The target was aspartate 1-decarboxylase, the enzyme that converts aspartate to beta-alanine, and the binder was an antibody Fv.

Target sequence: MRRWLLKSKLHRARVTGTEKDYEGSISIDAALLSEADIAVGEQVQVVNVTNGERFETYTIEGESRQMELNGAAARLAETGDVIIVISYGLYVKDEQPEPTVLLLDEENRISERE

Starting Fv: VH: QVQLVQSGAEVKKPGASVKVSCKASGYPFRFYLMHWVRQAPGQGLEWMGYIYALISKAKYNEKFRGKATMTSDTSASTAYMELSSLRSDDTAVYYCARKAPLSNFFAYWGQGTTVTVSS VL: DIVMTQSPSTLSASVGDRVTITCKASQDVYKYLAWYQQKPGKAPKLLISDASSLQSGVPSRFSGSGSGTEFTLTISSLQPDDFATYFCQQADDYPYTFGQGTKLEIK

Computed backbone of the complex, before any changes:
């Protein structure tokens, strides 16, 4: 038996931009992706704390502190919104992963781990 | 392996334009930013901006806004940088560069393209 | 723009010496700092990322330290291949900026 379990979370990221006329994706600071063990092209769930929207997209390489929603996802957020980016892993029955939870400050720098 | 191969050296007169190419191989080109960095003779490095082929989006260092235009051709895995209204202080080596995976720093560099602007 | 100031600008040293190059940022850049080596006519080579992470294939005599505004690159025992120009670069905020360089010359 396999289960989708929480792998990592970027908690309370600030949206730094939206670009609605492009292909759907989320541009995320590459160092944040590394710290959260999220690959470029990985599917993530995004929860918009500010407006209650919830959707799925894939990651693309972003610049330092970038958190930008592109394509259709851009309609679900505005610059300055607070979001949660959630990555899940597929684990076998007896695996007990310890998720990586990174709390971000208003500049999208890591302020707290777990 | 990741390779970035740039177009050859250019000699131009003031007021002309030049288009430098950077052909990428060894990775899925459309998912990564292609950055441009210049180095004037005997000087340090300056980050110019990037192009993102997947969404056809460029970001510029404000110093080069209006001077540089960054584009790409995803089907050819090639990034381009055009410099317009060339002046003698645009004489430099221009590098394309890509960040290391999951890093904000440049692990992959083209060999450089020398652009010389002289009267 | 974040100004990156390296010291010294030029450093003369002998094979076997321990050398330290310092990079100071005009504001807090967290750990988002790299060190590059550049030889004449060649593109820069990434040595250290995220202040202290050694890149694959880079000799262990290279090390980086620091956070915030002050960073150091240390070469514990110079080899002939290490005579080059070294640059720091911050990637915390736009525009990304480089230090002016430190030329490491043979004494």
């Amino acid at each position: 038996m396999r289960r989708w379990l929480l792998k990592s979370k970027l908690h309370r990221a600030r949206v730094t931009g939206t670009e609605k006329d492009y292909e759907g994706s989320i541009s995320i600071d590459a160092a944040l992706l590394s710290e959260a063990d999220i690959a470029v092209g990985e599917q993530v769930q995004v929860v918009n704390v500010t407006n209650g929207e919830r959707f799925e997209t894939y990651t693309i390489e972003g610049e330092s502190r970038q958190m930008e929603l592109n394509g259709a996802a851009a309609r679900l957020a505005e610059t300055g919104d607070v979001i949660i980016v959630i990555s899940y892993g597929l684990y076998v029955k007896d695996e007990q992963p310890e998720p990586t939870v990174l709390l971000l400050d208003e500049e999208n720098r890591i302020s707290e781990r777990e | 392996q990741v390779q970035l191969v740039q177009s050859g050296a250019e000699v131009k007169k003031p007021g002309a334009s030049v288009k430098v190419s950077c052909k990428a191989s060894g990775y899925p080109f459309r998912f990564y930013l292609m950055h441009w960095v210049r180095q004037a003779p005997g000087q340090g490095l300056e980050w110019m901006g990037y192009i993102y082929a997947l969404i056809s989006k460029a970001k510029y260092n404000e110093k080069f806004r209006g001077k540089a235009t960054m584009t790409s051709d995803t089907s050819a895995s090639t990034a381009y940088m055009e410099l317009s209204s060339l002046r003698s202080d645009d004489t430099a080596v221009y590098y394309c560069a890509r960040k290391a995976p999951l890093s904000n720093f440049f692990a992959y560099w083209g060999q450089g393209t020398t652009v010389t602007v002289s009267s | 723009d974040i100004v990156m100031t390296q010291s010294p600008s030029t450093l003369s040293a002998s094979v076997g010496d321990r050398v330290t190059i310092t990079c100071k940022a005009s504001q807090d850049v967290y750990k988002y700092l790299a060190w590059y080596q550049q030889k004449p006519g060649k593109a820069p080579k990434l040595l250290i990322s995220d202040a202290s992470s050694l890149q694959s294939g880079v000799p262990s005599r290279f090390s980086g330290s620091g956070s915030g505004t002050e960073f150091t690159l240390t070469i514990s025992s110079l080899q002939p291949d290490d005579f080059a120009t070294y640059f720091c670069q911050q990637a915390d905020d736009y525009p990304y900026t480089f230090g002016q360089g430190t030329k490491l010359e043979i004494k």

The site centred on the target's stretch from Ile60 to Arg65, where a strand runs into a loop and presents the acidic Glu61 and Glu63. Around it lay a helix bearing Ala30 and Ser34, and loops bearing Tyr22 and Arg109.

Binder residues are marked HC (heavy chain) or LC (light chain) and numbered sequentially along each chain; unmarked residues belong to the target. All structures and outcomes here came from a prediction model's reading of the interface, not from experiments.

## Candidate 1: HC position 56

With glutamate in place of HC Ser56, the design matched the parent sequence, here the starting Fv, in silico. Neither side chain at this CDR-H2 position made steady contact with the target, which probably explains why the added charge mattered little. Serine stayed.

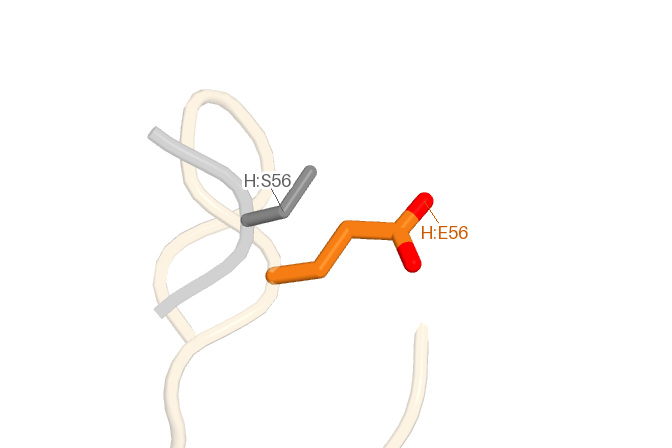
Glutamate (orange) in place of HC Ser56 (gray), with no target residue (blue in other close-ups) near enough to be drawn. These views use one predicted model apiece and draw its polar contacts as dashes; the discussion ignores those that don't recur across predictions.

## Candidate 2: HC position 32

Arginine in place of HC Tyr32 performed about as well as the parent sequence. In CDR-H1, tyrosine had only grazed Val40 and Glu61, whereas arginine formed a salt bridge with Glu61. Neighbouring HC Leu33 lost its backbone hydrogen bond to that glutamate, perhaps cancelling the gain, and the change was dropped.

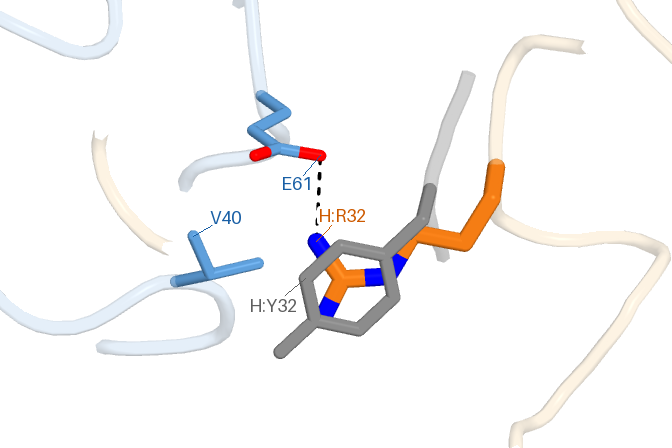
Arginine in place of HC Tyr32, beside target Val40 and Glu61.

## Candidate 3: HC position 102

Glycine in place of HC Leu102 outperformed the parent sequence in silico and was carried forward. The CDR-H3 leucine had rested against the target's Leu33 and Ser34, while glycine only skimmed Ala30, Ala31 and Ser34.

Elsewhere, HC Phe31 gained a backbone-to-backbone hydrogen bond with Glu61 and HC Tyr32 settled against Val40 and Glu61, although some LC contacts with Ala31, Arg65 and Arg109 disappeared. Removing bulk beside the helix may have let CDR-H1 sit closer to the strand.

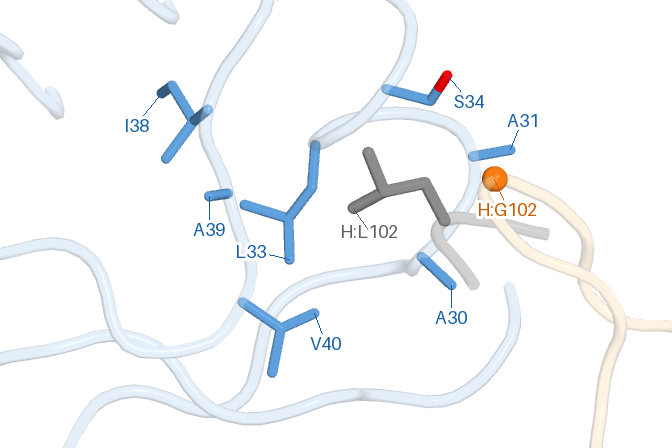
Glycine in place of HC Leu102, near target Ala30, Ala31, Leu33 and Ser34.

## Candidate 4: HC position 104

Phenylalanine in place of HC Asn104 underperformed by a wide margin in silico and was discarded. From CDR-H3, asparagine had hydrogen-bonded to Asp29 and Ser64. The variant could not be placed reliably on the target, so its contacts are unknown, but a large nonpolar ring plausibly fitted this polar spot poorly.

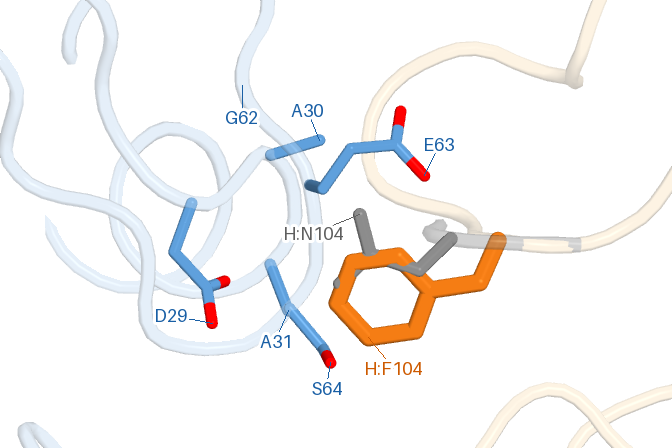
Phenylalanine in place of HC Asn104, with target residues including Asp29 and Ser64.

## Candidate 5: HC position 99

Putting tyrosine in place of HC Lys99 gave a candidate that outperformed the parent sequence in silico and replaced it. The CDR-H3 lysine had lain against Glu61 and hydrogen-bonded to the Gly62 backbone. Tyrosine gave up that bond but covered both Glu61 and Ala30, and other HC residues gained packing against Ile60, Gly62 and Glu63. Despite the acidic surroundings, a broad ring seemed more useful here than a positive charge.

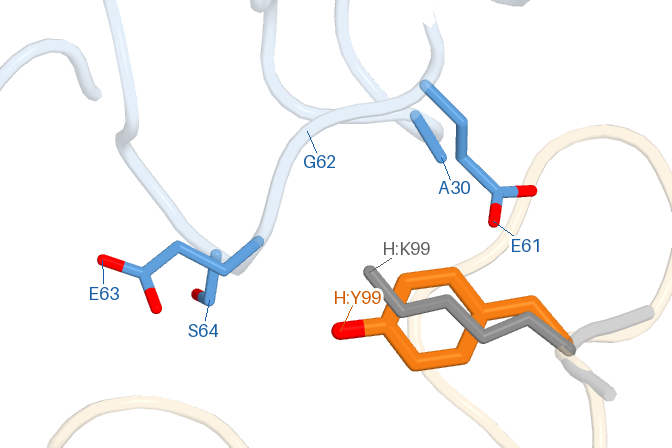
Tyrosine in place of HC Lys99, near target Ala30, Glu61 and Gly62.

## Candidate 6: LC position 94

In silico, isoleucine in place of LC Tyr94 outperformed the parent sequence, and it was kept. Both side chains leaned on Glu63 from CDR-L3, but only tyrosine hydrogen-bonded to it. LC Tyr30 gained a hydrogen bond to Arg109, while packing elsewhere was both gained and lost. The tyrosine's bond was apparently dispensable, though the contacts did not clearly explain the improvement.

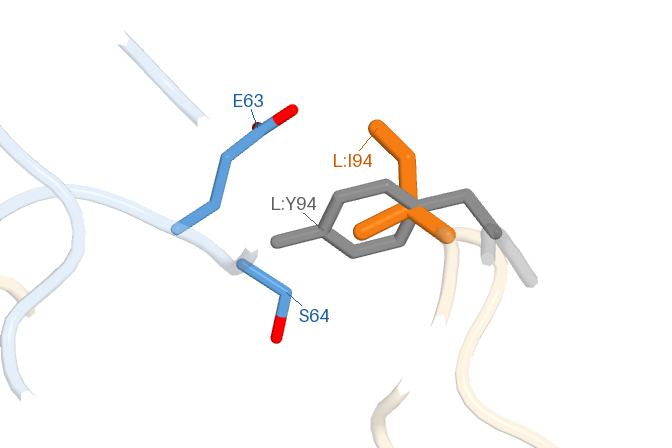
Isoleucine in place of LC Tyr94, beside target Glu63 and Ser64.

## Candidate 7: HC position 33

Histidine in place of HC Leu33 underperformed in silico, so leucine remained. Histidine preserved this CDR-H1 position's backbone hydrogen bond to Glu61 and its packing against Glu61 and Gly62, and it added a hydrogen bond to the Glu61 backbone. That bond may not have repaid the cost of drawing a polar ring out of water.

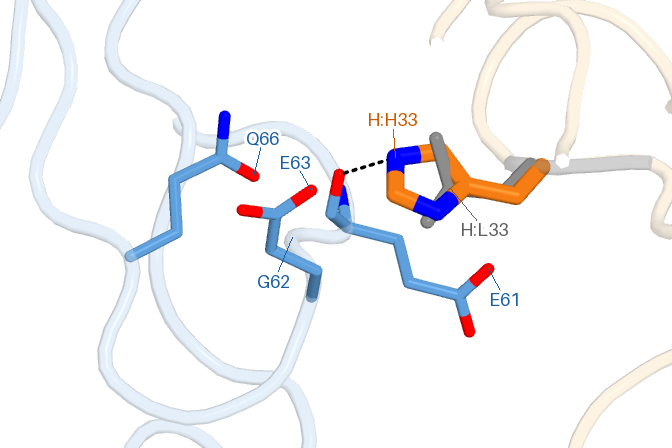
Histidine in place of HC Leu33, near target Glu61, Gly62, Glu63 and Gln66.

## Candidate 8: HC position 99

With arginine in place of HC Tyr99, the candidate greatly underperformed the parent sequence in silico and was set aside. Arginine hydrogen-bonded to Ser64 and the Gly62 backbone but lost the ring's contact with Ala30 and Glu61, and LC Tyr30 lost its bond to Arg109. Together with the lysine result, this suggested that aromatic packing suited the position better than a long, charged hydrogen-bond donor.

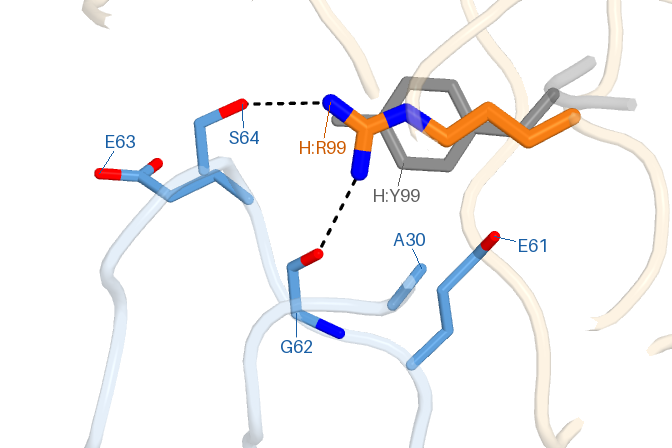
Arginine in place of HC Tyr99, among target Ala30, Glu61, Gly62 and Ser64.

## Candidate 9: LC position 93

Tryptophan in place of LC Asp93 came out level with the parent sequence and was not adopted. This CDR-L3 position exchanged a salt bridge with Arg65 for packing against Arg65 and Glu107. At Arg109, packing by LC Tyr32 replaced the hydrogen bond from LC Tyr30. The exchanges appeared roughly even.

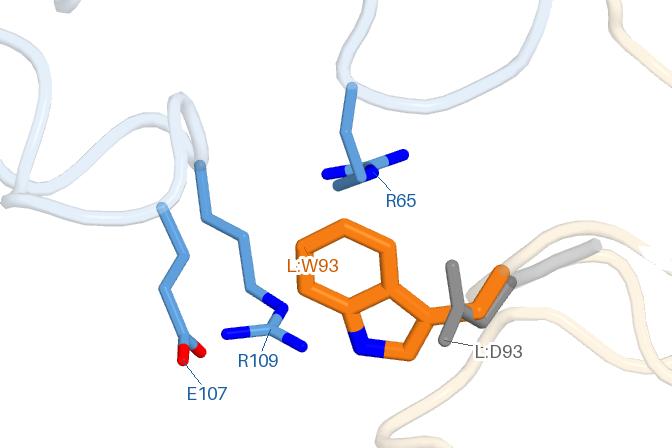
Tryptophan in place of LC Asp93, beside target Arg65, Glu107 and Arg109.

## Candidate 10: HC position 33

Tyrosine in place of HC Leu33 underperformed heavily in silico and was rejected. Like leucine, it lay against Glu61 and Gly62, but the backbone hydrogen bond to Glu61 was gone. It bonded to Gln66 instead, while HC Tyr52 lost its own bond to that residue. The longer side chain may have pushed CDR-H1 out of register with the strand.

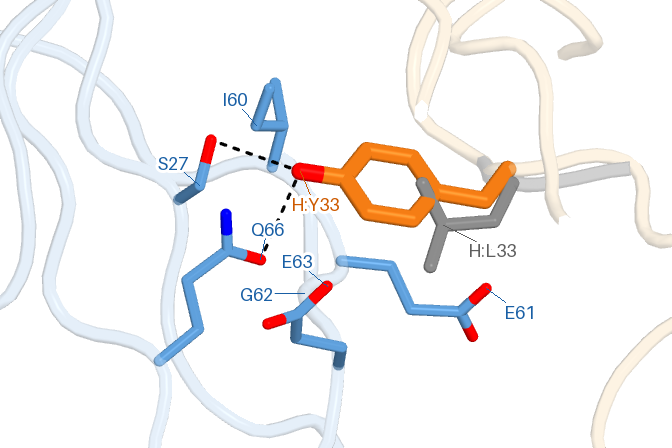
Tyrosine in place of HC Leu33, with target residues including Glu61, Gly62 and Gln66.

## Candidate 11: HC position 52

The candidate with glutamine in place of HC Tyr52 outperformed in silico and became the parent sequence. Tyrosine had hydrogen-bonded to Gln66, whereas glutamine rested on Ile60, and nearby HC Ile55 gained contact with Ile60 and Asn70. A slimmer, more flexible side chain probably let CDR-H2 fit more closely against the strands.

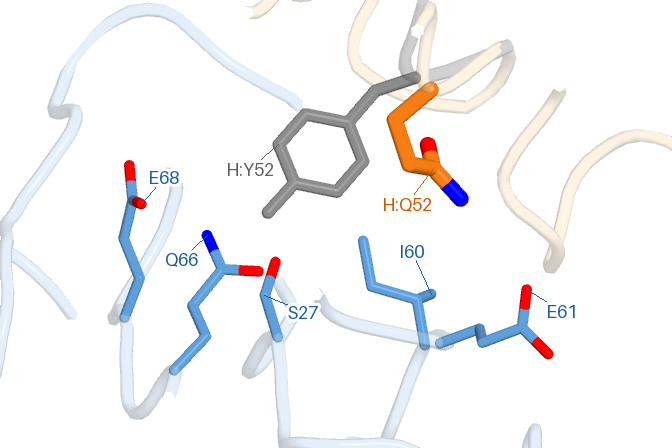
Glutamine in place of HC Tyr52, near target Ile60, Glu61 and Gln66.

## Candidate 12: HC position 104

Threonine in place of HC Asn104 made no clear difference in silico, and asparagine was retained. Threonine kept the hydrogen bond to Ser64 but not the one to Asp29. Given the phenylalanine result, a small polar residue able to reach Ser64 seemed sufficient.

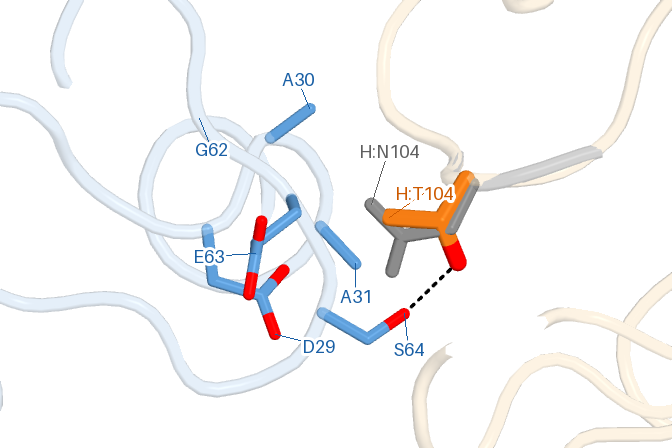
Threonine in place of HC Asn104, near target Asp29, Ala30 and Ser64.

## Candidate 13: LC position 94

Lysine in place of LC Ile94 ran even with the parent sequence, which stayed unchanged. Lysine kept the packing against Glu63 and added a salt bridge to it. HC Lys59 also paired with Glu68, but LC Tyr30 lost its bond to Arg109 and LC Lys31 its salt bridge with Glu35, possibly offsetting the gains.

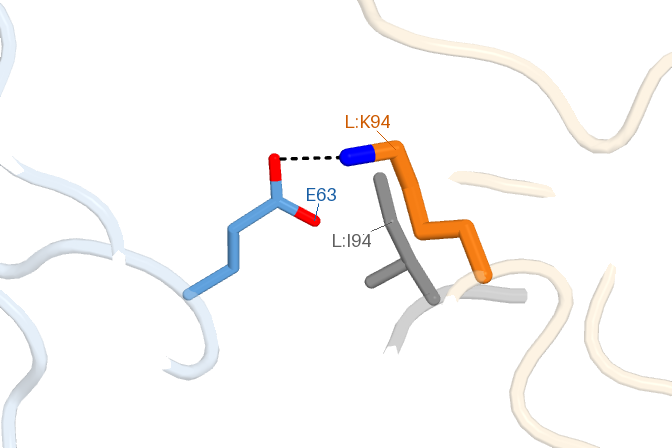
Lysine in place of LC Ile94, beside target Glu63.

## Candidate 14: LC position 30

Arginine in place of LC Tyr30 was on a par with the parent sequence in silico and was not kept. The CDR-L1 tyrosine had touched and hydrogen-bonded to Arg109. Arginine reached Glu107 for a salt bridge but brought its positive charge close to Arg109, and LC Asp93 lost its salt bridge with Arg65. Attraction and repulsion may have balanced on this mixed-charge patch.

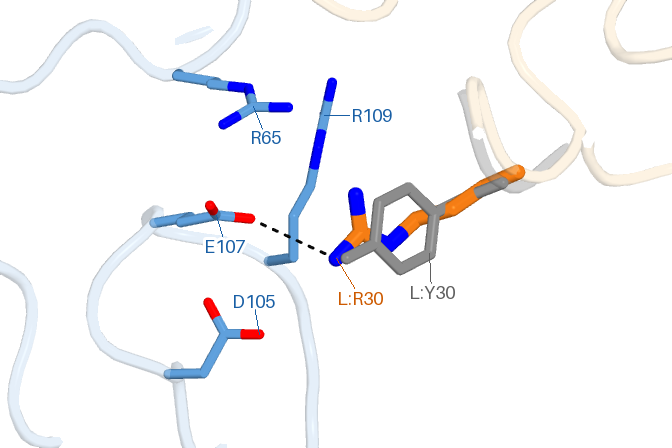
Arginine in place of LC Tyr30, near target Arg65, Asp105, Glu107 and Arg109.

## Candidate 15: HC position 33

Asparagine in place of HC Leu33 underperformed the parent sequence in silico and was dropped. It kept the backbone bond to Glu61 and added hydrogen bonds to Glu63 and the Glu61 backbone, but lost leucine's packing. Glu63 also changed partners, bonding to HC His35 and HC Tyr99 rather than HC Tyr50 and HC Lys59. As with histidine and tyrosine, new polar contacts seemed a poor substitute for leucine's nonpolar fit.

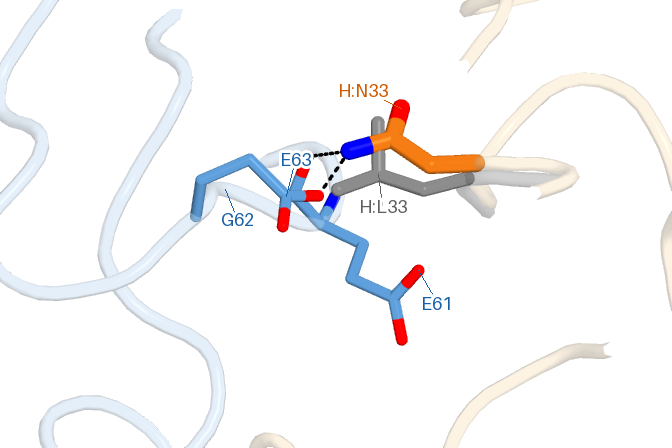
Asparagine in place of HC Leu33, beside target Glu61, Gly62 and Glu63.

## The best design and what the target favored

Candidate 11 was the best overall and far outperformed the starting Fv in silico, with a confidently predicted interface. It combined HC Gln52, HC Tyr99, HC Gly102 and LC Ile94.

Final Fv: VH: QVQLVQSGAEVKKPGASVKVSCKASGYPFRFYLMHWVRQAPGQGLEWMGYIQALISKAKYNEKFRGKATMTSDTSASTAYMELSSLRSDDTAVYYCARYAPGSNFFAYWGQGTTVTVSS VL: DIVMTQSPSTLSASVGDRVTITCKASQDVYKYLAWYQQKPGKAPKLLISDASSLQSGVPSRFSGSGSGTEFTLTISSLQPDDFATYFCQQADDIPYTFGQGTKLEIK

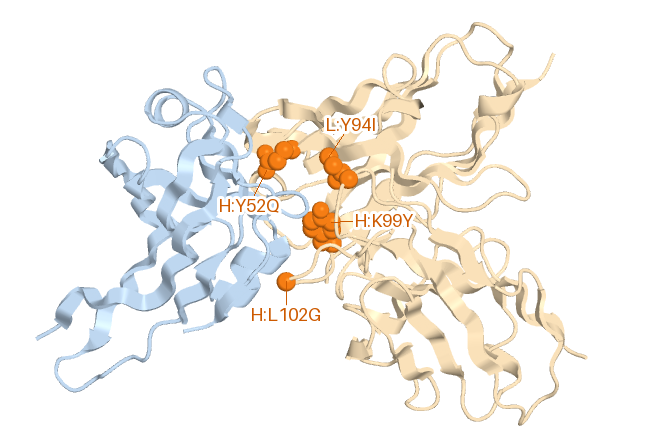
The whole final complex, with the target in pale blue, the binder in pale orange and side chains that differ from the start as orange spheres.

The predictions favored a close fit along the target's Ile60 to Arg65 stretch. That meant leucine at HC 33, with its backbone bonded to Glu61, an aromatic ring at HC 99 spanning Ala30 and Glu61, and a small polar residue at HC 104 reaching Ser64. Less bulk was preferred at HC 102 (glycine) and HC 52 (glutamine), while LC 94 accepted isoleucine or lysine against Glu63. Around this core, HC Lys57 paired with Glu19 and Glu68, LC Asp92 paired with Arg109, and LC Tyr96 bonded to Ser64, though none of these was varied.

The predictions disfavored a large ring at HC 104, a positive side chain at HC 99, and polar or aromatic replacements at HC 33. Changes that introduced a salt bridge brought no net gain, so even on this charged surface, shape and packing appeared the better guide to predicted binding.